# Tuning an antibody against a DUF433 domain-containing protein

The target, a DUF433 domain-containing protein from the Patescibacteria group: MTPKLKKLIKVDPKVRFGRPVIAGTRIPVELIVGKIAGGMEIEAVRGEYDLTREQVLAALQYAAAIVSPNQLRIRSAKH

The starting antibody Fv: VH: QVQLVQSGAEVKKPGASVKVSCKAFGYNFTYYKIHWVRQAPGQGLEWVGWILPYTGRTNYAQKFQGRVTMTRDTSISTAYMELSRLRSDDTAVYYCARGNSQIKAFDIWGQGTMVTVSS VL: DIQMTQSPSSVSASVGDRVTIACRASESIDDSLNWYQQRPGKAPQLLIYAASNLYSGVPSRFSGSGSGTDFTLTINSLQPEDFATYYCQQSGDDTITFGGGTKLEIK

HC and LC mark the antibody's heavy and light chains, each numbered sequentially. The target site spans helix residues E43, A44, R46, G47, E48 and R53, and loop residues G39, M40, E41, D50, L51 and T52. Every structure and outcome here is a computed prediction, untested by experiment.

## HC Q to L at position 102

In CDR-H3, HC Q102 rests against target T52 and hydrogen-bonds to E54 and the R53 backbone. Does a variant with L here hold the target more tightly?

Seemingly not; its predicted grip loosens, and the mutation is dropped. No reliable bound arrangement emerges, but leucine's inability to form side-chain hydrogen bonds is a plausible cause.

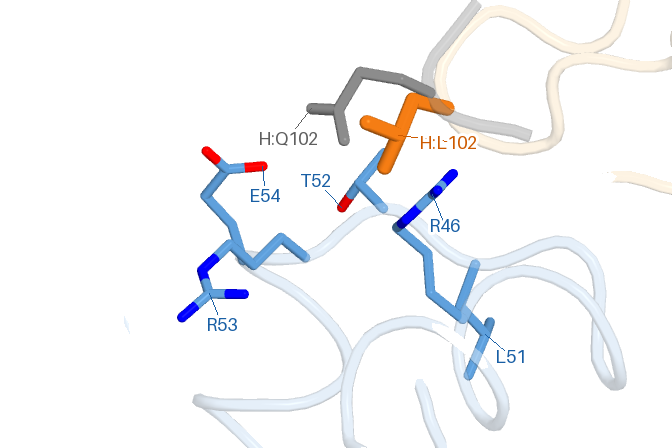
HC Q to L at position 102, overlaid on the parent pose, with the old side chain gray, the new one orange and target R46, L51, T52, R53 and E54 blue. These views use one predicted model apiece and draw its polar contacts as dashes; the text goes by what most predictions agree on, which may be fewer bonds.

## HC L to F at position 52

HC L52, in CDR-H2, lies against target E48. True or false: F here changes predicted binding very little.

False; modelled binding improves, and this variant becomes the parent sequence. The ring touches target A44, G47 and E48, probably because a broad, flat group fits where small residues leave the helix exposed. Hydrogen bonds also appear from HC K33 to the target E48 backbone and from HC Q102 to target R46.

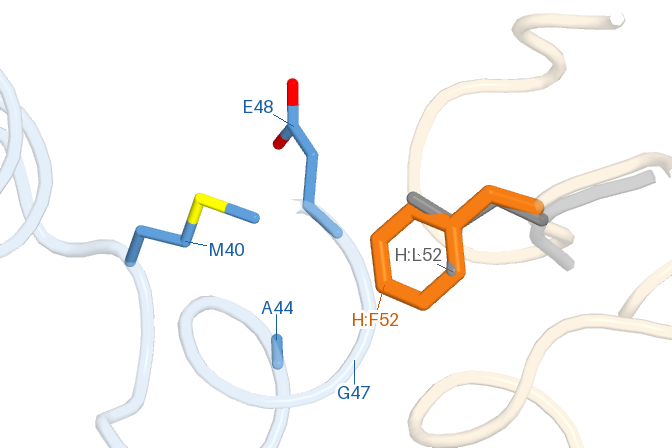
HC L to F at position 52, with target M40, A44, G47 and E48.

## HC T to K at position 30

HC T30, in CDR-H1, has no lasting target contact. Does K improve predicted binding, or is it a liability?

Neither; it is computed to be neutral, so T stays. HC K30 forms a salt bridge with target E41, but the cost of shedding water and restraining a flexible side chain may cancel the gain.

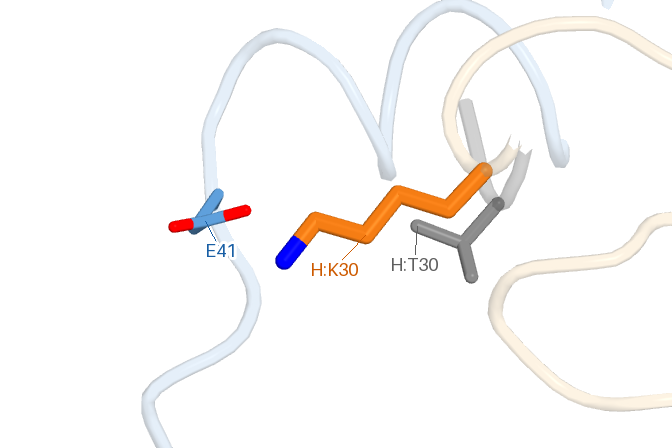
HC T to K at position 30, with target E41.

## LC S to N at position 91

LC S91, in CDR-L3, does not steadily engage the target. True or false: a variant with N here would outperform the parent sequence.

False; the two are predicted to tie, and S remains. Asparagine finds no steady partner on the target either, which probably explains why this polar swap matters little.

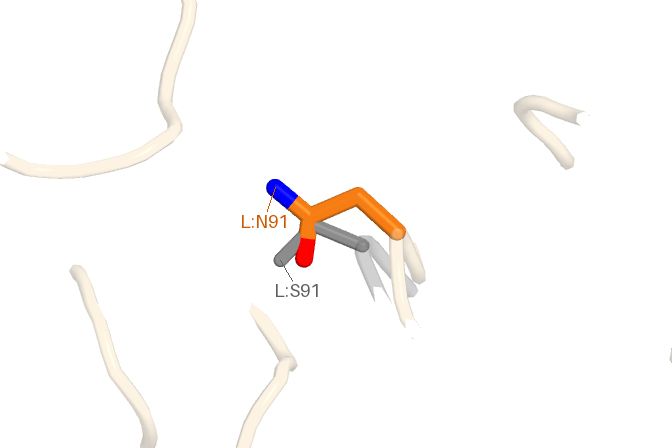
LC S to N at position 91, with no target residue close enough to show.

## HC Y to D at position 54

HC Y54, in CDR-H2, sits against target M40 and A44. Quick question: does D make the antibody bind better?

No, predicted binding is far worse, and Y is kept. The variant cannot be placed confidently on the target. Aspartate likely strips the cover from a hydrophobic patch while bringing negative charge to an already acidic surface.

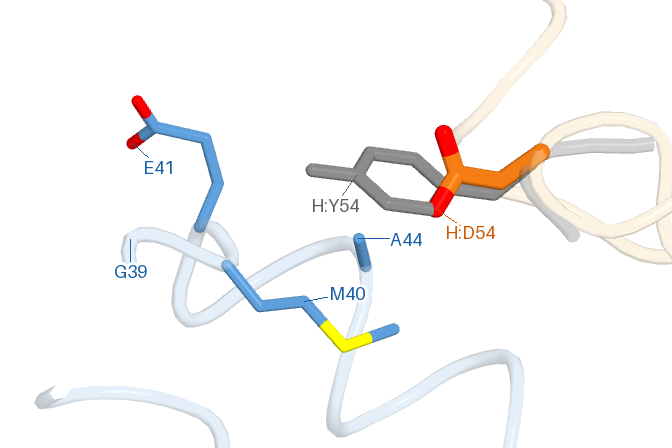
HC Y to D at position 54, with target G39, M40, E41 and A44.

## HC Y to W at position 31, Y to V at position 54 and Q to T at position 102

HC Y31 hydrogen-bonds to target E41 and touches E41, E43 and A44. HC Y54 covers target M40 and A44, while HC Q102 meets target T52 and hydrogen-bonds to R46 and the R53 backbone. Would W, V and T, respectively, strengthen the grip?

No, the modelled grip weakens greatly, with no dependable pose, and all three are discarded. Tryptophan may be too bulky, and valine and threonine too short, but the blame cannot be assigned to any one mutation.

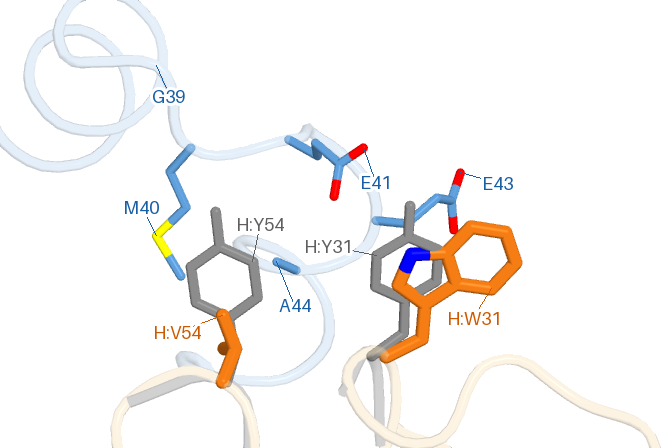
HC Y to W at position 31 and Y to V at position 54, overlaid on the parent pose beside target G39, M40, E41, E43 and A44.

## LC D to S at position 94

LC D94, in CDR-L3, makes no persistent target contact. Does a variant with S here hold on more tightly?

Seemingly not; its predicted grip stays similar, and the parent sequence stands. Serine also lacks a steady contact, suggesting that this charge matters little. The hydrogen bond from HC Q102 to target R46 disappears without evident cost.

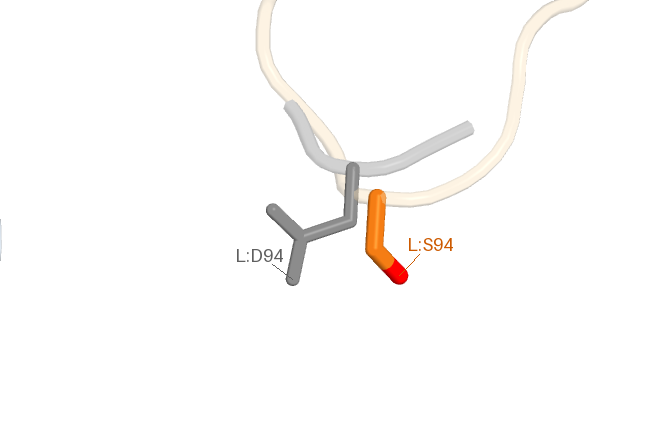
LC D to S at position 94, with no target residue near enough to draw.

## HC G to F at position 99, HC N to D at position 100 and LC D to S at position 94

None of the three original residues consistently touches the target. True or false: together, these mutations change predicted binding very little.

False; computed binding improves greatly, and all three enter the parent sequence. HC F99 rests on target D50, HC D100 grazes target R46, and LC S94 stays unengaged. HC Q102 again loses its bond to target R46.

Since the LC mutation is neutral alone, the HC pair probably drives the gain, though its members' effects cannot be separated. Replacing flexible glycine may steady CDR-H3, and aspartate may attract the target's arginine.

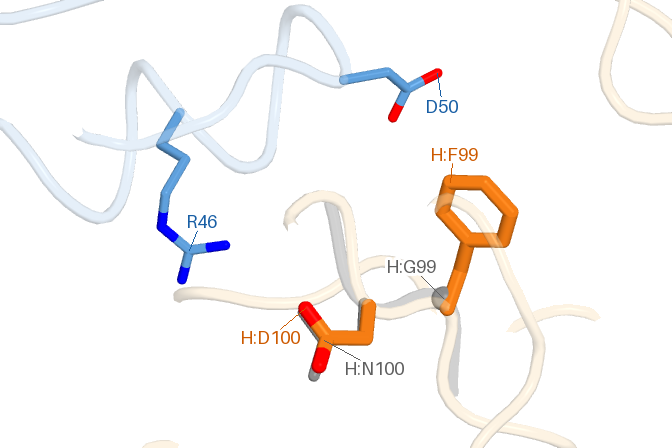
HC G to F at position 99 and N to D at position 100, with target R46 and D50.

## HC T to K at position 30, with the altered CDR-H3

HC T30 still lacks a steady target partner. Does K improve predicted binding in this setting, or is it a liability?

Neither; it is again modelled as neutral and left out. The salt bridge to target E41 returns, showing that an extra charge pair need not bring a net benefit.

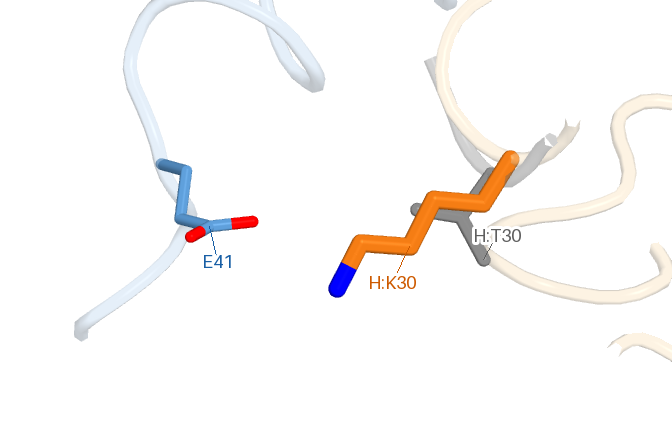
HC T to K at position 30, beside target E41.

## HC S to Y at position 101

HC S101, in CDR-H3, nestles against target D50 and hydrogen-bonds to R46 and the L51 backbone. True or false: a variant with Y here would outperform the parent sequence.

False; it is predicted to underperform badly, so S stays. Tyrosine touches target R46, D50, L51 and T52, but makes neither hydrogen bond, and the antibody shifts. HC Y31 loses target E41 and A44 while its backbone gains a bond to R46; HC Y54 reaches target E43, and HC T55 meets target A44. The ring apparently overfills a space suited to serine.

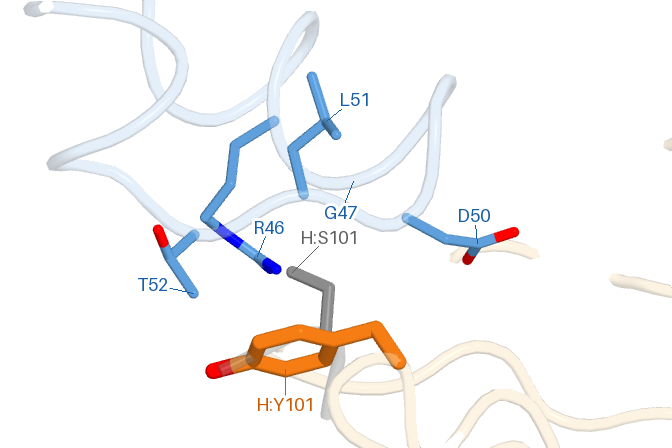
HC S to Y at position 101, with target R46, G47, D50, L51 and T52.

## HC D to Y at position 100

HC D100 only brushes target R46. Does Y make the antibody bind better?

Yes, predicted binding goes up, and Y joins the parent sequence. It too only skims target R46, although the HC Y31 backbone gains a hydrogen bond to that residue. Direct contact explains little; the ring may help position the loops, or removing a negative charge may suit this acidic site.

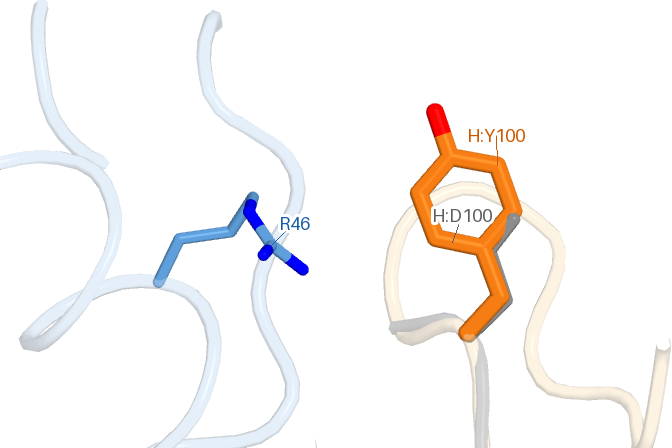
HC D to Y at position 100, with target R46.

## HC R to W at position 57

HC R57, in CDR-H2, forms a salt bridge with target E48. Would W strengthen the grip?

No, it weakens the modelled grip, and R is retained. Tryptophan hardly reaches target E48, and its uncharged ring presumably offers little to replace the salt bridge.

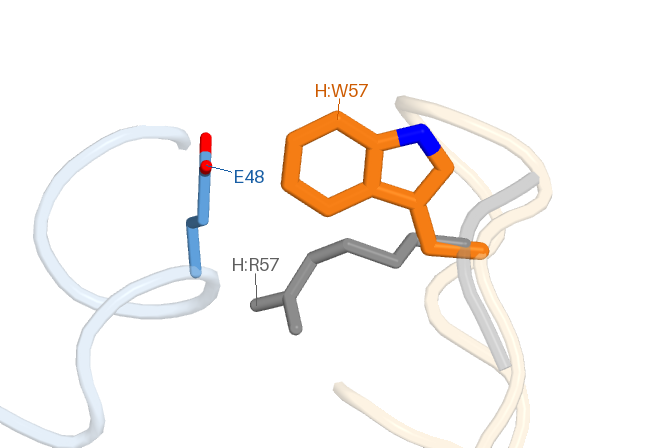
HC R to W at position 57, with target E48.

## HC Q to Y at position 102

HC Q102 now touches target T52 and hydrogen-bonds to the R53 backbone. Does a variant with Y here hold on more tightly?

Seemingly not; the expected grip is similar, so Q remains. Tyrosine preserves both contacts, and both it and HC Y32 settle against target R46. Set beside the leucine variant, this suggests that hydrogen bonding matters more here than added packing.

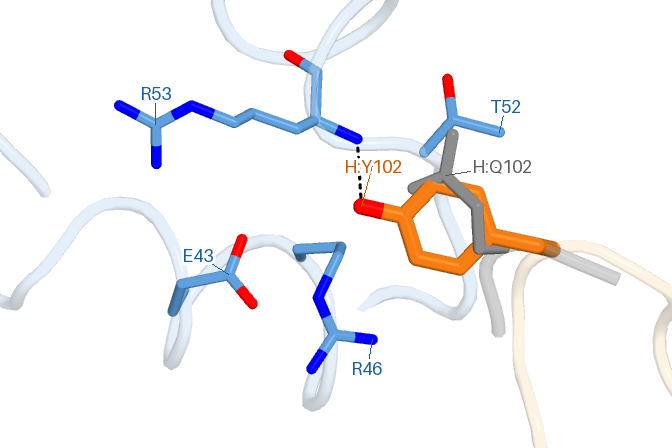
HC Q to Y at position 102, with target E43, R46, T52 and R53.

## HC F to H at position 99

In the current parent sequence, HC F99 makes only glancing contact with target D50. True or false: H here changes predicted binding very little.

False; computed binding deteriorates, and F stays. Histidine touches target D50 just as lightly, so the contacts do not explain the loss. A larger, more hydrophobic ring may support the loop better.

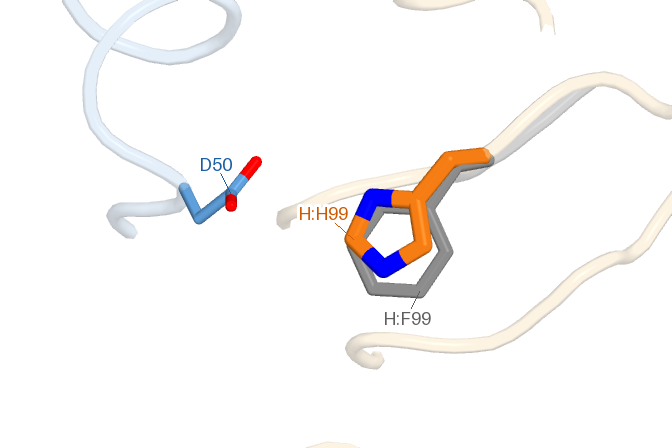
HC F to H at position 99, with target D50.

## HC Y to R at position 100

HC Y100 lightly touches target R46. Does R improve predicted binding, or is it a liability?

It is predicted to be a severe liability and is not kept. Arginine has no steady target contact, and HC Q102 loses its bond to the target R53 backbone. Repulsion from target R46 may unsettle CDR-H3.

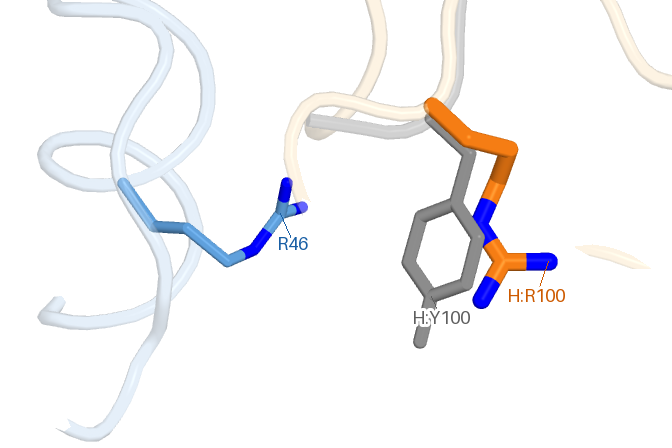
HC Y to R at position 100, with target R46.

## What this target wants from a binder

The best design overall: VH: QVQLVQSGAEVKKPGASVKVSCKAFGYNFTYYKIHWVRQAPGQGLEWVGWIFPYTGRTNYAQKFQGRVTMTRDTSISTAYMELSRLRSDDTAVYYCARFYSQIKAFDIWGQGTMVTVSS VL: DIQMTQSPSSVSASVGDRVTIACRASESIDDSLNWYQQRPGKAPQLLIYAASNLYSGVPSRFSGSGSGTDFTLTINSLQPEDFATYYCQQSGDSTITFGGGTKLEIK

It carries HC L to F at position 52, G to F at position 99 and N to Y at position 100, plus LC D to S at position 94. It is predicted to bind far better than the start, with a confidently modelled interface.

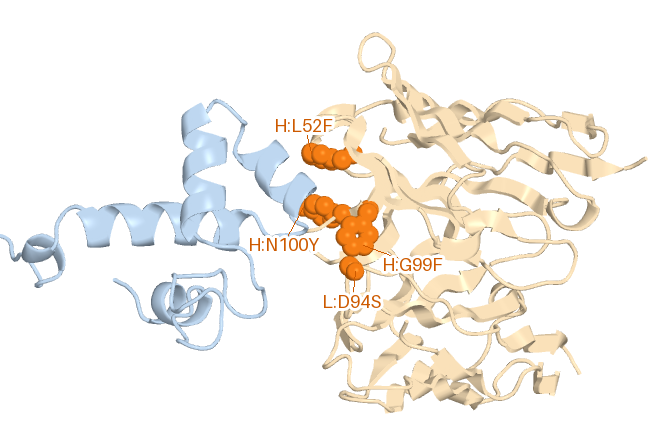
The final complex, with the target pale blue, the antibody pale orange and side chains that differ from the start as orange spheres.

The predictions favor an interface carried by the HC. Aromatic Y31, F52 and Y54 surround target A44, with HC Y31 also hydrogen-bonding to target E41 and, through its backbone, R46. Positive HC R57 and K33 pair with target E48 and D50, respectively, although the lysine is never varied.

In CDR-H3, they favor a hydrophobic ring at 99, tyrosine at 100, a small hydrogen-bonding residue at 101, and Q or Y at 102 to reach the target R53 backbone.

They argue against aspartate at HC 54, tryptophan at HC 57, histidine at HC 99, arginine at HC 100, a bulky ring at HC 101 and leucine at HC 102. An added salt bridge from HC 30 and the individual mutations at LC 91 and 94 offer no clear predicted gain.